The nanobody covered a patch of an ABM domain-containing protein from Bacteroidota where a charged loop ran into a largely hydrophobic strand, with helical residues and another strand completing the surface. All structures and binding effects described here were predicted by computation, and none was measured.

Target sequence: MFVRIVKMSFEPSKIDIFLKNFNNSKEKIRNTSGCRLLELYRDKNEPSIFFTYSYWESERDLENYRNSDLFKSVWAKTKVLFNDKPVAWSVDKVDSLP

Starting nanobody: QVQLQESGGGLVQAGGSLRLSCTTSGFLFDNDFISWFRQAPGEEREFVGEIAVGFDFTRYADSVKGRFTISRDNAKNTFYLQMNSLKTEDTAVYYCARGSWRQLDPGDTSEYSPWGQGTQVTVSS

Numbering ran sequentially along each chain, without an antibody scheme. The target's loop spanned F82 to P86 and led into strand residues V87, A88 and W89; its R66, W75 and K79 lay in helices, and its R4 in another strand. Below, residues belong to the binder unless assigned to the target. Each variant was made from, and compared with, the baseline, meaning the best design so far.

## Variant 1: D30E

D30, in CDR1, had no consistent contact with the target. Predicted affinity increased greatly with glutamate, and this variant became the baseline. E30 formed a salt bridge with target R4, probably because the extra methylene group brought the same negative charge within reach.

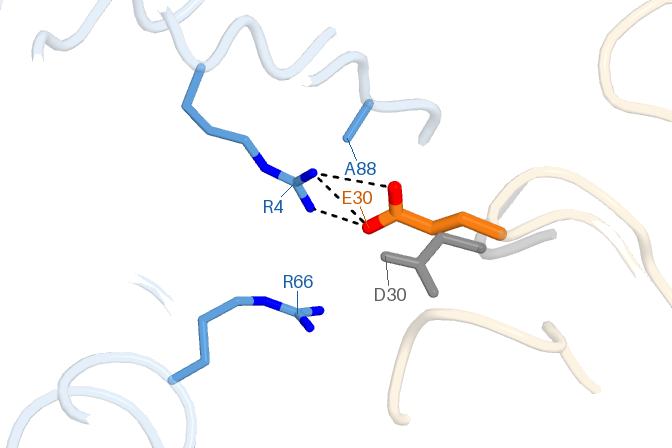
D30E beside target R4, R66 and A88, with the old side chain in gray, the new one in orange and target residues in blue. Here and below, any dashes link polar atoms that lie close in one sampled model; the text follows the consensus of the predictions, so the two can differ.

## Variant 2: A52V

A52, in CDR2, also lacked a regular partner. The valine variant ranked about level with the baseline, so alanine stayed. V52 rested against target K85, but neighbouring contacts were both gained and lost, with F55 giving up target V87. These shifts may have cancelled out.

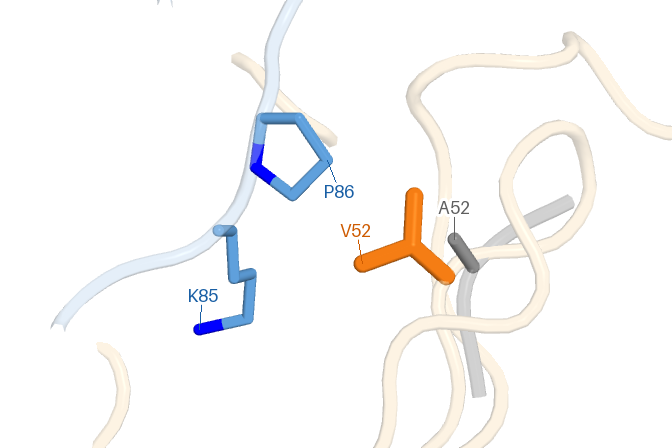
A52V near target K85 and P86.

## Variant 3: E30D, F55W and F57M

E30 had paired with target R4. In CDR2, F55 had lain against target W75, P86, V87 and A88, and F57 against target F82, K85 and P86. The triple substitution was predicted to bind far worse and was dropped. No reliable binding pose emerged. Shortening the acid, enlarging one ring and replacing the other with a flexible chain could each have contributed.

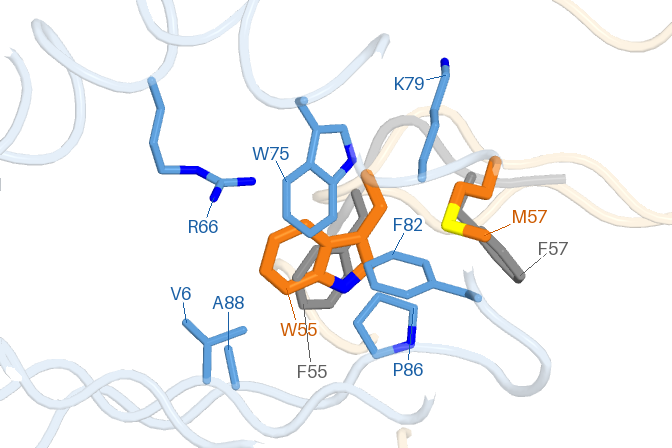
F55W and F57M among target residues including W75, F82, P86 and A88.

## Variant 4: N31T, D56H and R59K

N31, in CDR1, had touched target V87 and hydrogen-bonded to the backbone of target A88. In CDR2, D56 had made a salt bridge with target K79 and a backbone hydrogen bond to target W75, while R59 had paired with target D84. This variant was far inferior by the score and was set aside. It could not be placed on the target with confidence, so disruption of those polar contacts remained only a plausible explanation.

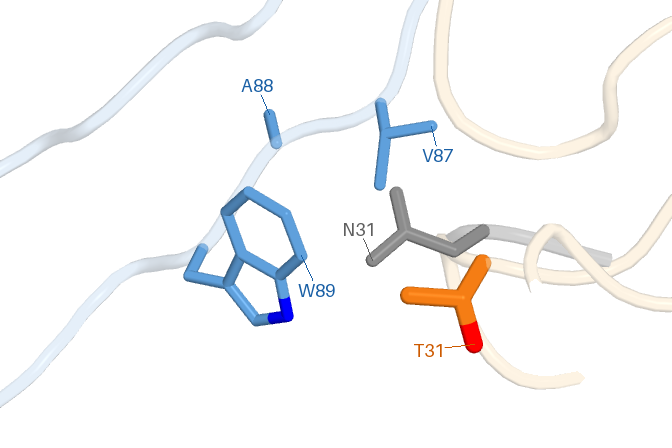
N31T, overlaid on the earlier design's pose, near target V87, A88 and W89.

## Variant 5: N31V

Here N31 alone, with its contacts to target V87 and A88, was replaced. Predicted affinity decreased sharply, and asparagine was retained. The pose was again uncertain, but valine's side chain cannot hydrogen-bond, which suggested that the link to the target's strand backbone mattered. Its branched shape may also have fitted poorly.

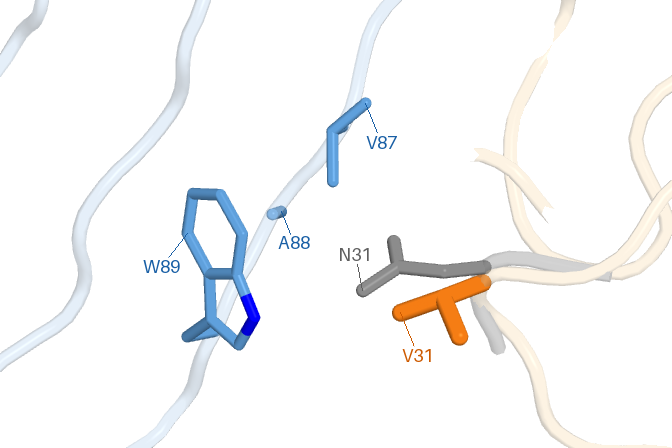
N31V, superimposed on the earlier design's pose, beside target V87, A88 and W89.

## Variant 6: F33Y

F33, in CDR1, had leaned on target K85. Tyrosine left predicted binding essentially unchanged and was not adopted. Y33 kept that contact and added a hydrogen bond to the backbone of target P86. The bond perhaps only repaid the cost of removing water from the hydroxyl.

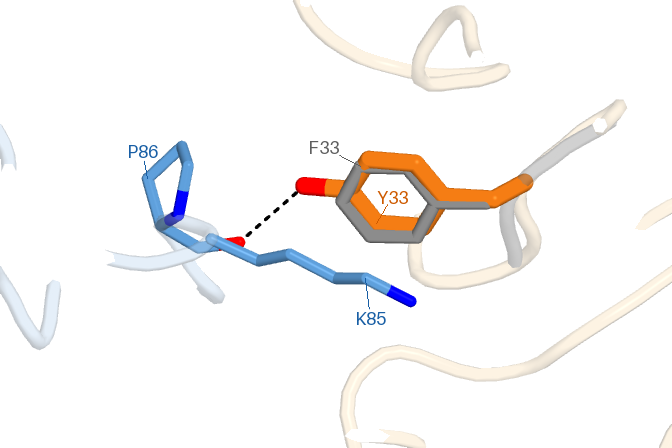
F33Y next to target K85 and P86.

## Variant 7: R59S

R59 had formed a salt bridge with target D84 while sitting near the like charge of target K85. The serine variant ranked far lower and was discarded. S59 made no lasting contact, so the salt bridge apparently had been worth more than any repulsion that serine relieved.

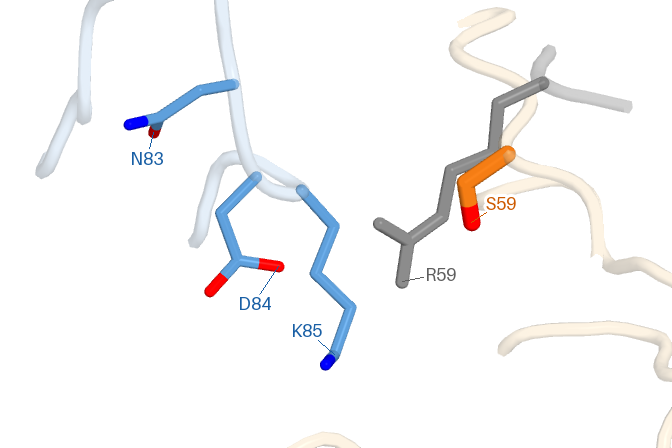
R59S with target N83, D84 and K85.

## Variant 8: W101I

W101, in CDR3, had covered target V87 and W89. By the score, isoleucine was about equivalent, and the baseline kept tryptophan. I101 touched the same residues, suggesting that this part of the strand needed hydrophobic contact but not necessarily a large ring.

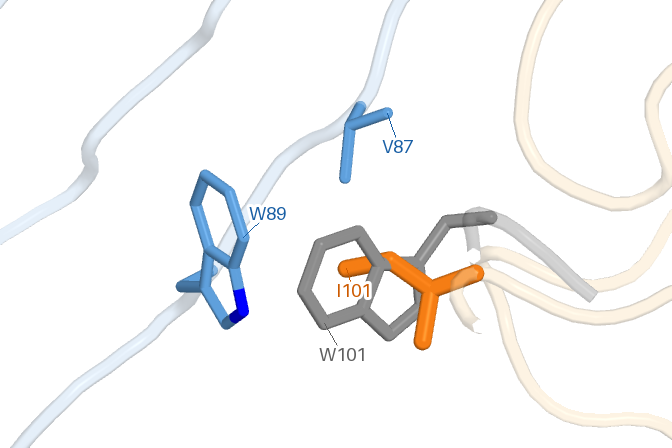
W101I against target V87 and W89.

## Variant 9: F33I

The F33 ring, which lay against target K85, gave way to a branched aliphatic chain. The variant was predicted to bind better and became the baseline. I33 still touched target K85. Meanwhile F57 gained contact with target D84, and the backbone hydrogen bond to target W75 passed from D56 to F55. Those shifts had also accompanied A52V and R59S, so they did not explain the gain. A smaller side chain may simply have fitted better along the lysine's hydrocarbon stem.

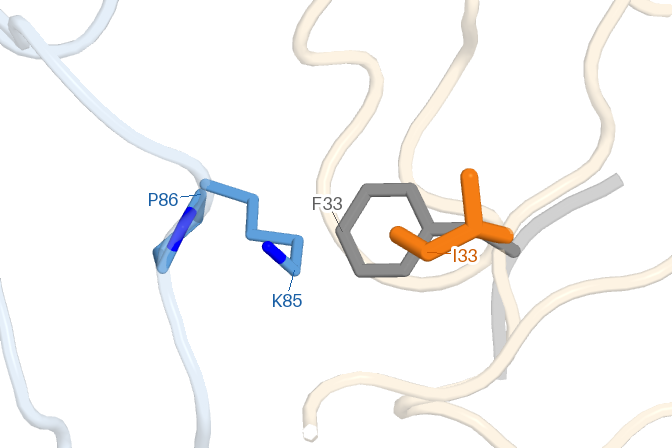
F33I beside target K85 and P86.

## Variant 10: E30D

In this baseline, E30 bridged to both R4 and R66 of the target. With aspartate, predicted affinity decreased, so glutamate remained. D30 held target R66 but lost target R4, supporting the idea that side-chain length mattered here.

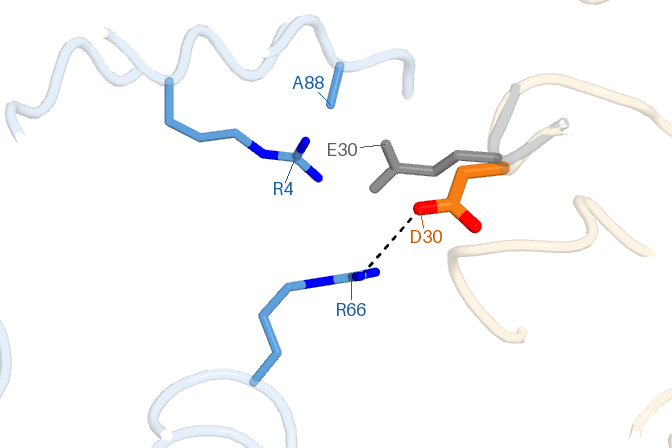
E30D near target R4, R66 and A88.

## Variant 11: I33L, S100G and Q103I

These positions all bordered target K85: I33 had pressed against it and, in CDR3, S100 had grazed it and Q103 had made a backbone hydrogen bond to it. The combination was superior by the score, and all three substitutions entered the baseline. Each new residue kept its predecessor's contact, and W101 gained a backbone hydrogen bond to target K85. Glycine might have let CDR3 settle more closely, but no substitution could be credited individually.

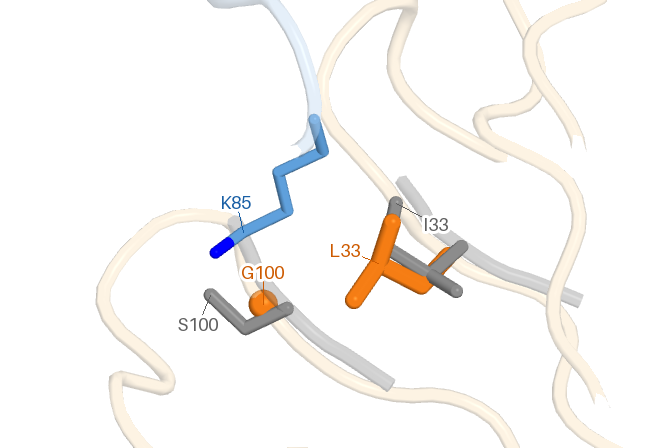
I33L and S100G around target K85.

## Variant 12: I103P

I103 had bonded through its backbone to target K85. Proline caused a large drop in predicted affinity and was rejected. A backbone hydrogen bond persisted in the model, so the contacts did not account for the result. Proline's ring, which restricts backbone angles and removes the amide hydrogen, may have strained CDR3.

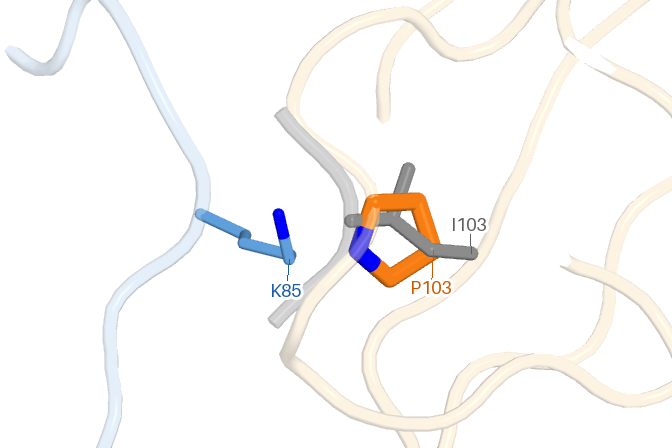
I103P next to target K85.

## Variant 13: A52Q, G54E and R59N

Within CDR2, A52 had lacked a stable contact and G54 had made a backbone hydrogen bond to target R66. R59 had engaged target D84 and the backbone of target N83. The variant ranked far below the baseline, which stood. Q52 touched target P86 and bonded to its backbone, and E54 added a salt bridge with target R66. However, N59 lost both partners, F55 lost target V87, and D56 lost a backbone hydrogen bond to target K79. Given R59S, removing the arginine was a likely contributor that the new contacts could not offset.

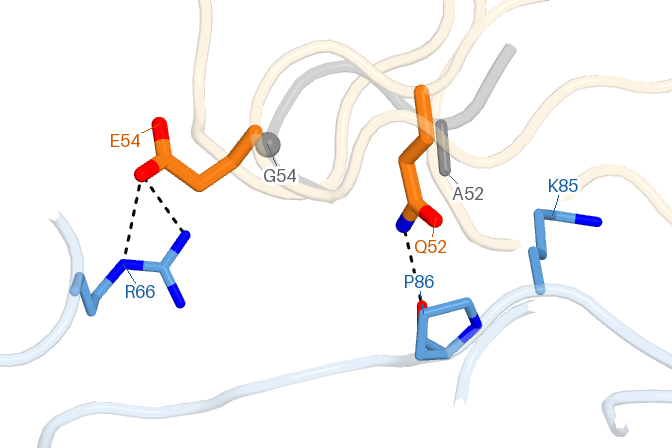
G54E and A52Q with target R66, K85 and P86.

## Variant 14: L33Y, A52L and I103Q

L33 had rested on target K85, I103 had made a backbone hydrogen bond to it, and A52 had no regular partner. Predicted binding was far worse, and none of the substitutions was kept. The model gave no dependable pose. Since Y33 and Q103 had been tolerated earlier, crowding by L52, perhaps together with Y33, was one possible cause.

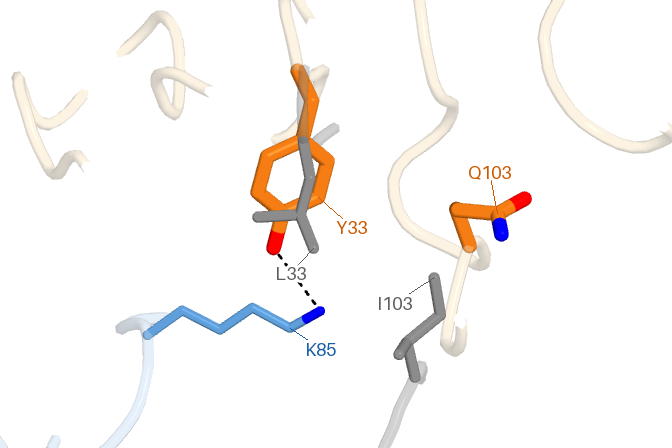
L33Y and I103Q near target K85.

## Variant 15: E30N, L33F and D56G

E30 had paired with target R4 and R66, L33 had touched target K85, and D56 had held target K79 through a salt bridge and a backbone hydrogen bond. This variant ranked much lower and was not carried forward. Its placement on the target was unresolved. Removing two acids that faced basic residues probably hurt, although their effects could not be separated from that of L33F.

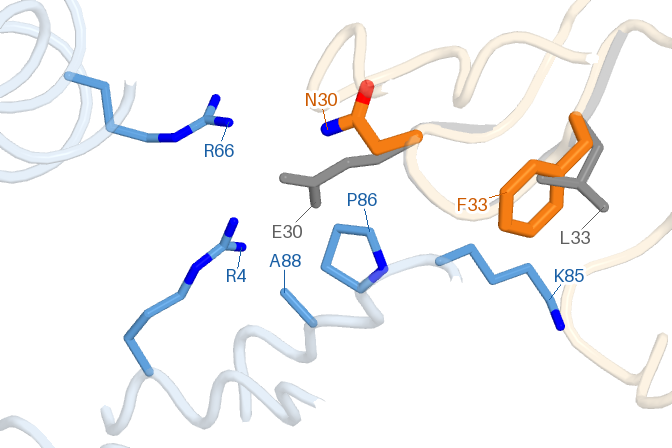
E30N and L33F, overlaid on the earlier design's pose, with target residues including R4, R66 and K85.

## Variant 16: F29S

F29, in CDR1, had no persistent contact with the target. Predicted affinity stayed about the same with serine, and the baseline was unchanged. S29 found no partner either, consistent with a position outside the interface.

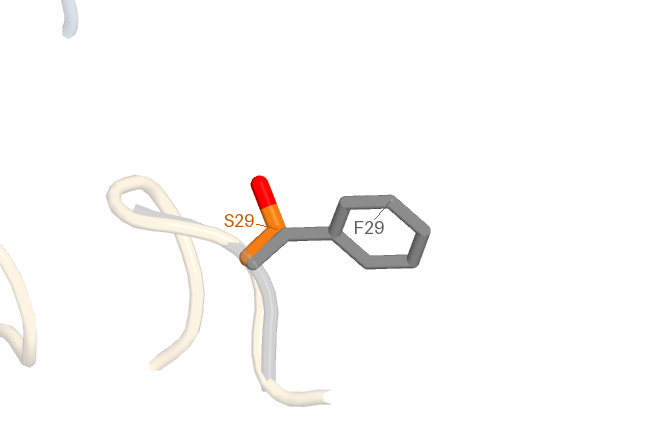
F29S, with no target residue close enough to be drawn.

## The resulting design and the target's preferences

The best design overall was variant 11, which carried D30E, F33L, S100G and Q103I relative to the start. It was predicted to bind far better than the starting nanobody, and its interface was modelled with confidence.

Final sequence: QVQLQESGGGLVQAGGSLRLSCTTSGFLFENDLISWFRQAPGEEREFVGEIAVGFDFTRYADSVKGRFTISRDNAKNTFYLQMNSLKTEDTAVYYCARGGWRILDPGDTSEYSPWGQGTQVTVSS

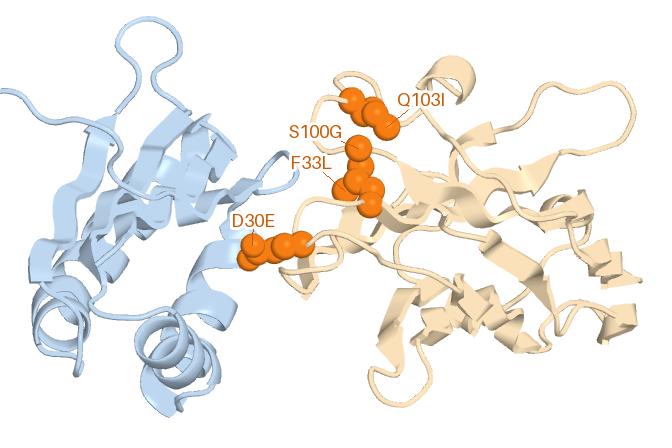
The whole final complex, with the target in pale blue, the binder in pale orange and side chains that differ from the start as orange spheres.

The predictions favored charges complementary to the target's: a glutamate at 30, long enough to reach target R4 as well as R66, and an arginine at 59 for target D84. They also favored asparagine at 31, bonded to the backbone of target A88. D56 paired with target K79, and F55 and F57 covered the target's hydrophobic surface around W75, F82 and P86. These three appeared worth keeping, although they were only changed in combinations.

Around target K85, the predictions preferred an aliphatic side chain to an aromatic one at 33, with CDR3 supplying backbone hydrogen bonds. L33, G100 and I103 were favored as a set. Either tryptophan or isoleucine served at 101 against target V87 and W89, and position 29 tolerated serine.

The predictions argued against valine at 31, proline at 103, and side chains too short to keep the salt bridges at 30 and 59. Residues larger than valine at 52 were suspect, though never tested alone. An added contact was not enough to raise predicted affinity, particularly when existing ones were lost with it.